Q: Which surface does the binder cover on this target, a bacterial HTH LytTR-type domain-containing protein?

The target sequence is: MKVTIELESVKEPYAEIHAKEITEEITKAVSLLEGEYRESILAVERDEKYIILKPEEIYMVRVEKEKVVVYTTRDFYYARSRLYEMEQRLGKDFLRISKTTIVNLNQLDSVEPSFSGTMYLKLKNGCKDYISRKYLPQFKKYLGL

The starting 70-residue minibinder is: SEEKRKRLIAKLMEVMKKNSGLDDEEVEEEVLGMLKFLQENRGIVPKGKVLDEEFLEIYEEFGIEVEVLQ

The predicted pose of the binder on its target:
Amino acid sequence: MKVTIELESVKEPYAEIHAKEITEEITKAVSLLEGEYRESILAVERDEKYIILKPEEIYMVRVEKEKVVVYTTRDFYYARSRLYEMEQRLGKDFLRISKTTIVNLNQLDSVEPSFSGTMYLKLKNGCKDYISRKYLPQFKKYLGL
Amino acid sequence: SEEKRKRLIAKLMEVMKKNSGLDDEEVEEEVLGMLKFLQENRGIVPKGKVLDEEFLEIYEEFGIEVEVLQ
Repeated sequence: MKVTIELESVKEPYAEIHAKEITEEITKAVSLLEGEYRESILAVERDEKYIILKPEEIYMVRVEKEKVVVYTTRDFYYARSRLYEMEQRLGKDFLRISKTTIVNLNQLDSVEPSFSGTMYLKLKNGCKDYISRKYLPQFKKYLGL
Repeated sequence: SEEKRKRLIAKLMEVMKKNSGLDDEEVEEEVLGMLKFLQENRGIVPKGKVLDEEFLEIYEEFGIEVEVLQ
């Protein structure tokens, strides 16, 4: 497939694909450009039950006592995946803020300077944690600070 | 006293370790920053600054007055 990139004054990027037929390669490229190529569900457990969550239901993922805990609006669940695997599955609306914690950026309520000069965040469900120094530059970039 | 201060710091660190993803060095720096802030502001905490109830309980145990503004 030949690809050209043209820079022009447009309100938003667009793409056109010209082909005789729709192939699996073309379908995959369209999904990537539309940002819909990832699975959008997550299996977690509580009380020997498996629950299916969508990313928008998840507020925070944190490692607590060697278990990966997933927080929603009112409840918590356990994931069998490691934290880095959760980070890969959850996508671009989630950000790692420390060695143990991933947060949903769409659920931020407030952010303030901490007493030591990092940042302290609160989510809309009342979850809260500190952003560790290693992760602070990336967090500030995301918020435009 | 210096001994009382060491006990205070240890208790505050224990609570913060339980409630955050910070490592030991970061927890200590945050606790020391919190104590410095309180000293410099004579125990007055502005509205919007979050202090956990567990910290307030520890301050009361050690006779440190904290006033959270509304």

A: It covers the target's loop at Phe115 and Ser116, neighbouring strands carrying Ser114, Tyr120, Lys128 and Tyr130, and the stretch leading to Arg133. The binder meets these mostly through its second helix and the loops on either side. All structures and outcomes here are computed predictions, and none is a measurement.

Q: If we make E29Y in the binder, do we lose affinity?

A: No, predicted affinity is about the same. Glu29, on helix 2, forms a salt bridge with target Arg133, whereas tyrosine only grazes target Ser116. That bridge seems dispensable. The starting design remains the parent, the best design so far, on which each new candidate is built.

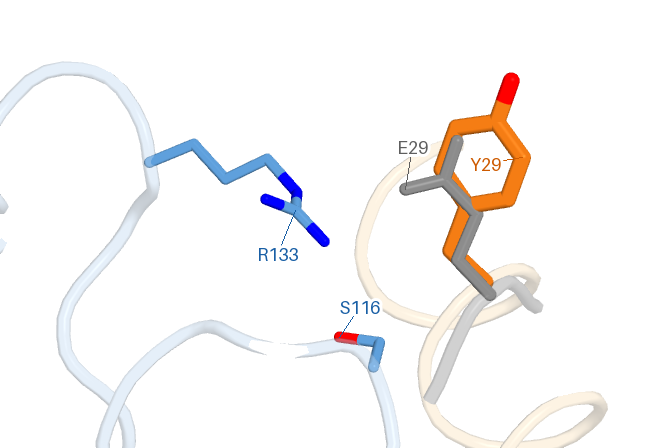
E29Y beside target Ser116 and Arg133, with the old side chain gray, the new one orange and target residues blue. These views use one predicted model apiece and draw its polar contacts as dashes; some don't hold up in repeat predictions, and the text doesn't count them.

Q: After G33A, does binding go down?

A: No, predicted binding goes up, and this candidate becomes the parent. Gly33, on helix 2, hardly reaches target Phe115, while alanine's methyl group rests against both Phe115 and Ser116. Filling that gap, and perhaps steadying the helix, apparently outweighs a lost hydrogen bond from binder Lys49 to the backbone of target Pro113.

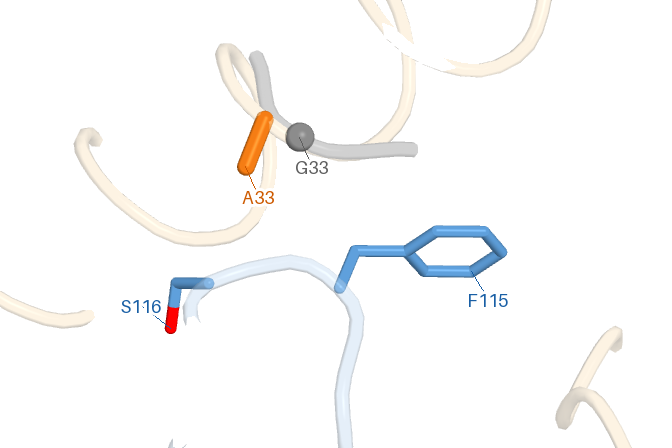
G33A with target Phe115 and Ser116.

Q: If the binder carried G21E and E29Q, would it bind more strongly?

A: No, predicted binding would be far weaker. In the parent, the backbone of loop residue Gly21 hydrogen-bonds to target Asp129, and Glu29 pairs with target Arg133. The candidate has no reliable docked arrangement. Since position 29 tolerates tyrosine, the loop may need glycine's flexibility, but neither substitution is tested alone.

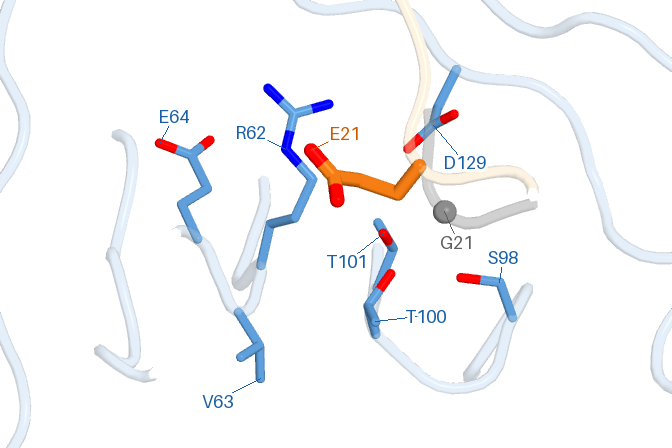
G21E with nearby target residues, including Arg62, Thr100 and Asp129.

Q: Do F37Y and V50A together cost affinity?

A: No, they gain predicted affinity, and both carry forward. Tyr37, on helix 2, lies against target Phe115 as phenylalanine does. In the following loop, Ala50 keeps valine's contact with target Tyr120 but drops the one with Glu112, and binder Asp52 now also leans on Tyr120. A smaller residue may let the loop settle, though either substitution could be responsible.

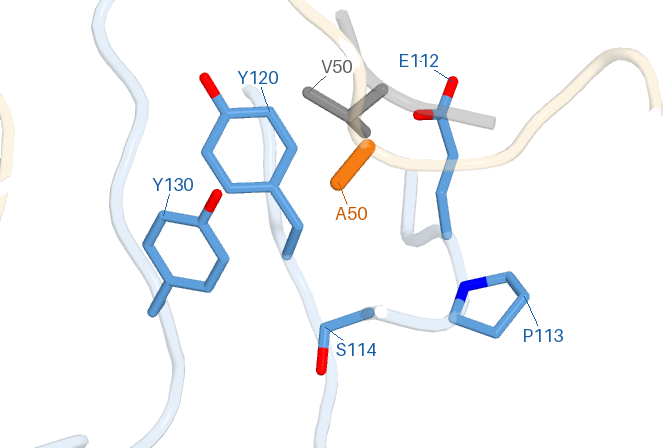
V50A with target Glu112, Pro113, Ser114, Tyr120 and Tyr130.

Q: Does binding fall after E30M?

A: Yes, it is predicted to fall sharply. Glu30, on helix 2, hydrogen-bonds to the target's Ser114 and Ser116 side chains and to the backbone of Phe115 and Ser116. Methionine touches target Thr118 and Tyr130 but cannot replace those bonds, which probably explains the drop. Binder Ala33 also loses its contact with Phe115.

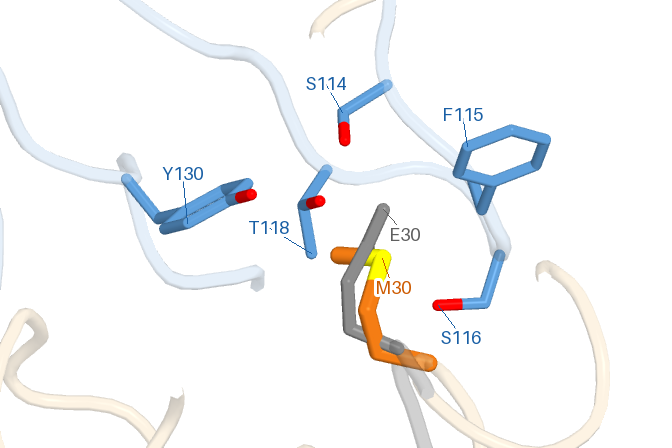
E30M with target Ser114, Phe115, Ser116, Thr118 and Tyr130.

Q: Would M16F strengthen binding?

A: No, modelled binding would weaken. Either side chain reaches from helix 1 to target Tyr130, but with phenylalanine there, binder Glu30 and Val45 stop resting on target Phe115. The rigid ring may nudge the interface where flexible methionine adapts.

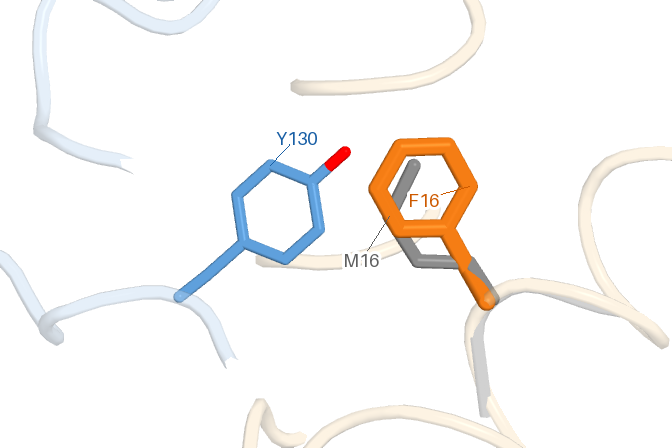
M16F with target Tyr130.

Q: If we make L22S and M34E, do we lose affinity?

A: Yes, predicted affinity falls steeply, and the binder cannot be placed with confidence. The parent's loop residue Leu22 covers target Tyr130 and Ser132, while Met34 on helix 2 meets target Phe115. Polar replacements presumably suit those aromatic rings poorly, though the damage cannot be assigned to either one.

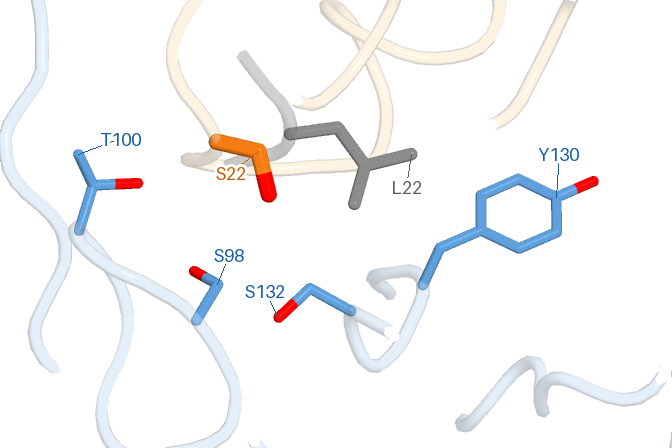
L22S with target Ser98, Thr100, Tyr130 and Ser132.

Q: After M34F and Y37N, does binding go down?

A: Yes, a long way in the prediction. Both helix 2 positions still touch target Phe115, and Asn37 adds a hydrogen bond to its backbone. However, binder Glu30 loses its bonds to target Ser114 and the Phe115 backbone, and pairs with Arg133. Reshaping the pocket around the ring seems to displace that glutamate.

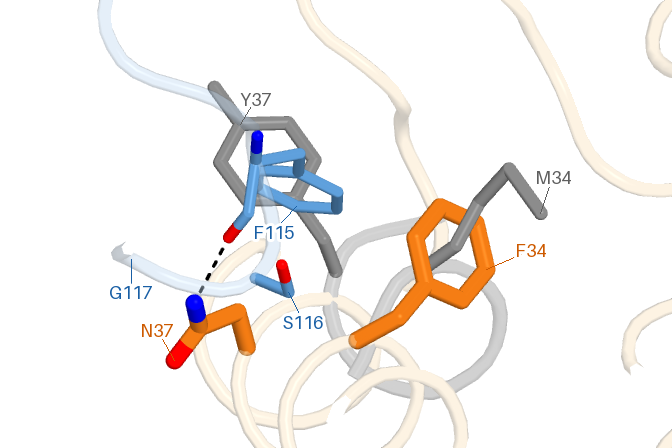
M34F and Y37N with target Phe115, Ser116 and Gly117.

Q: Would a binder carrying D52M hold on more tightly?

A: No, predicted binding would stay about the same, so the parent is unchanged. Loop residue Asp52 has a hydrogen bond to target Tyr120 and a salt bridge to Lys128. Methionine instead lies across target Tyr120 and Tyr130, while binder Glu54 takes over the bridge. The exchange looks roughly even.

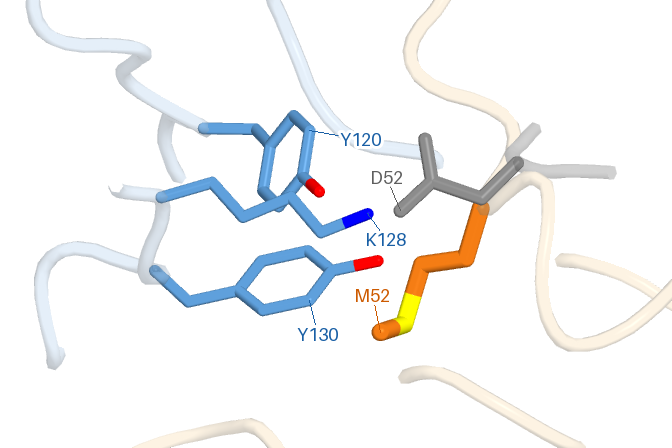
D52M with target Tyr120, Lys128 and Tyr130.

Q: Do we lose affinity with A50K?

A: Yes, the predicted loss is large. Lysine keeps alanine's contact with target Tyr120 and adds a backbone hydrogen bond to Pro113, but binder Glu30 loses its bonds to the backbone of target Phe115 and Ser116. The long side chain may disturb how the binder sits.

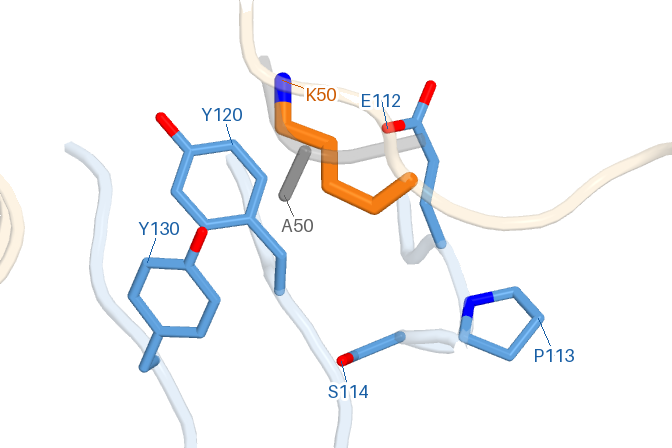
A50K with target Glu112, Pro113, Ser114, Tyr120 and Tyr130.

Q: Is binding lower after E30K?

A: Yes, computed binding is much lower, and no trustworthy pose emerges. Glutamate accepts hydrogen bonds from the target's serine hydroxyls and backbone NH groups. Lysine, a positively charged donor, is presumably unable to fill that role.

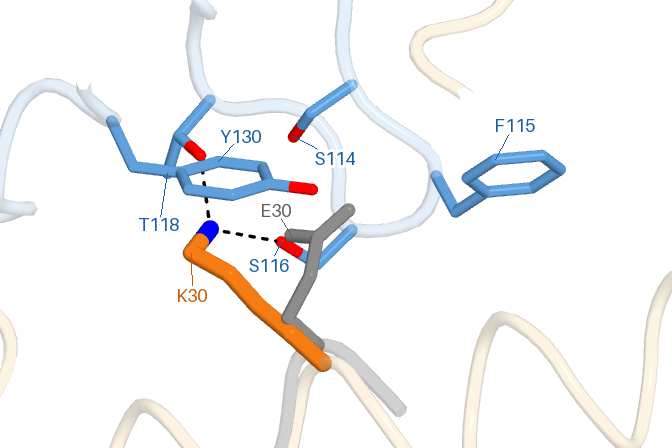
E30K with target Ser114, Phe115, Ser116, Thr118 and Tyr130.

Q: If the binder carried K49L and D52M, would binding get stronger?

A: Yes, it is predicted to strengthen, and this candidate becomes the parent. In the loop, Lys49 touches target Phe115, whereas leucine fits against both Pro113 and Phe115. Met52 trades aspartate's contacts for target Tyr130, and binder Glu54 again pairs with Lys128. Because D52M alone is neutral, leucine's nonpolar fit probably supplies the gain, possibly with help from methionine.

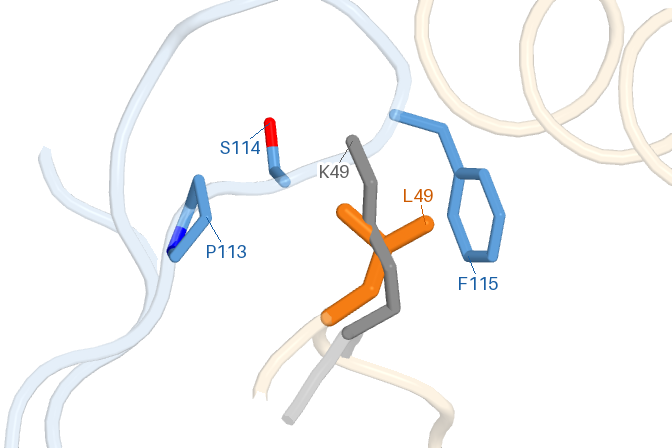
K49L with target Pro113, Ser114 and Phe115.

Q: If we make Y37K and A50S, does affinity suffer?

A: Yes, predicted affinity drops greatly. Lys37 still meets target Phe115. Ser50 leaves target Tyr120 for Glu112, keeping a backbone bond to Pro113 and adding one to Phe115. Farther away, binder Glu26 lets go of target Ser132 and Arg133. Losing the aromatic ring or rearranging the loop could each unsettle helix 2.

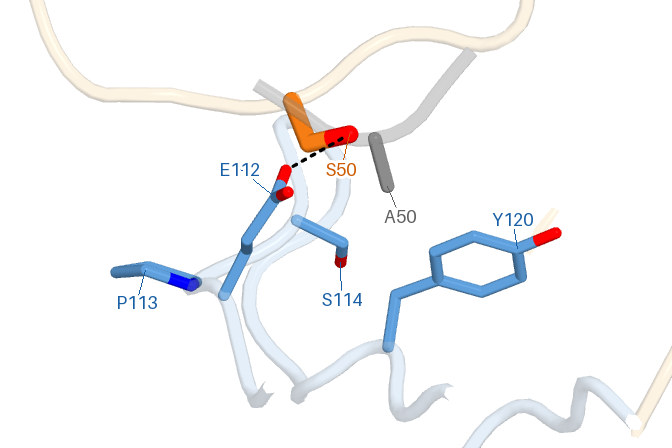
A50S with target Glu112, Pro113, Ser114 and Tyr120.

Q: After L22I and V45M, does binding decline?

A: Yes, modelled binding declines. Ile22 keeps leucine's contacts with target Tyr130 and Ser132, and Met45 reaches target Phe115, which valine only brushes. Yet binder Leu51 loses Phe115 and Met52 loses Tyr130, so these loop substitutions may crowd out useful neighbours.

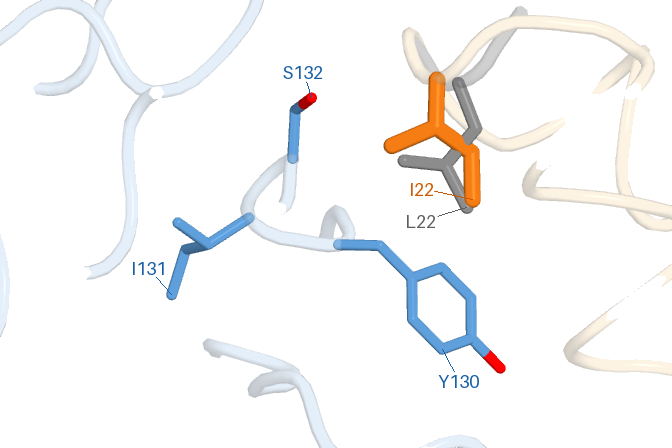
L22I with target Tyr130, Ile131 and Ser132.

Q: Would L22M with E30S improve binding?

A: No, it is expected to weaken severely. Met22 retains leucine's target partners, but Ser30 scarcely reaches target Ser116 and makes none of glutamate's hydrogen bonds. Serine is probably too short, in keeping with the other losses at position 30, although L22M may contribute.

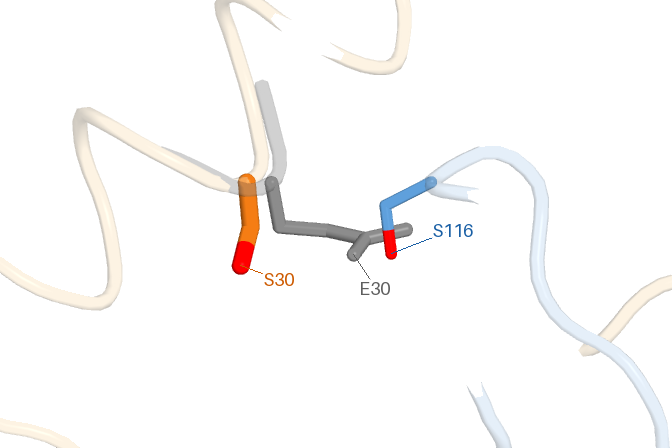
E30S with target Ser116, the parent overlaid on the candidate's pose.

Q: Does Y59F cost us affinity?

A: No, predicted affinity rises, making this the new parent. Neither residue at this helix 3 position touches the target steadily. Elsewhere, binder Val45 gains contact with target Phe115, and Met52 with Tyr120. Removing the hydroxyl might adjust the binder's own packing, but the contacts give no direct explanation.

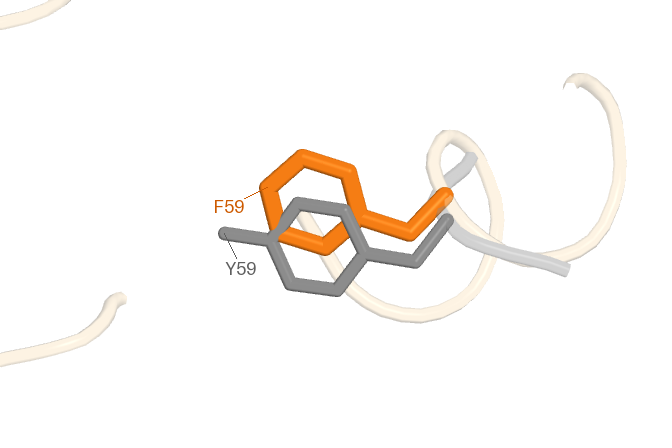
Y59F, with no target residue close enough to be drawn.

Q: After E54Y, does binding go down?

A: Yes, predicted binding goes down heavily. Glu54, on helix 3, has a salt bridge with target Lys128, while tyrosine finds no lasting partner. The binder shifts, breaking the links from its Glu26 and Glu29 to target Arg133 and from Glu30 to Ser114. The charge pair may help hold this parent in position.

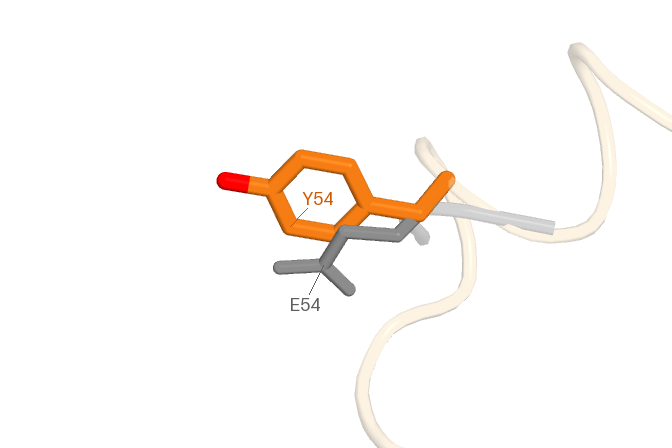
E54Y, with the parent overlaid on the candidate's pose and no target residue near enough to be drawn.

Q: Which design comes out best overall?

A: The one carrying G33A, F37Y, K49L, V50A, D52M and Y59F. It is predicted to bind far better than the start, with a confidently modelled interface.

Its sequence is: SEEKRKRLIAKLMEVMKKNSGLDDEEVEEEVLAMLKYLQENRGIVPKGLALMEEFLEIFEEFGIEVEVLQ

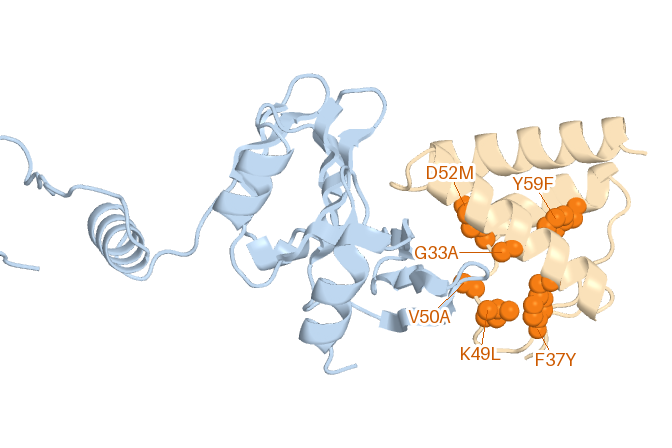
The final complex, with the target pale blue, the binder pale orange and side chains that differ from the start as orange spheres.

Q: What does this target want from a binder?

A: The predictions favor glutamate at binder position 30, bonded to the target from Ser114 to Ser116. Around target Phe115 they favor a largely nonpolar pocket of binder Ala33, Met34, Tyr37, Val45, Leu49 and Leu51. The binder's Met16, Leu22 and Met52 cover target Tyr130, its small Ala50 suits the space beside Tyr120, and its acidic Glu54 pairs with Lys128. Away from the interface, phenylalanine is preferred to tyrosine at binder position 59.

They disfavor replacing the binder's Glu30, or putting phenylalanine at 16, lysine at 50 or tyrosine at 54. Paired substitutions also argue, less directly, for keeping Gly21, nonpolar residues at 22 and 34, and a ring at 37. An added contact tends not to pay when it comes with a disturbance to the Glu30 bonds or the packing nearby.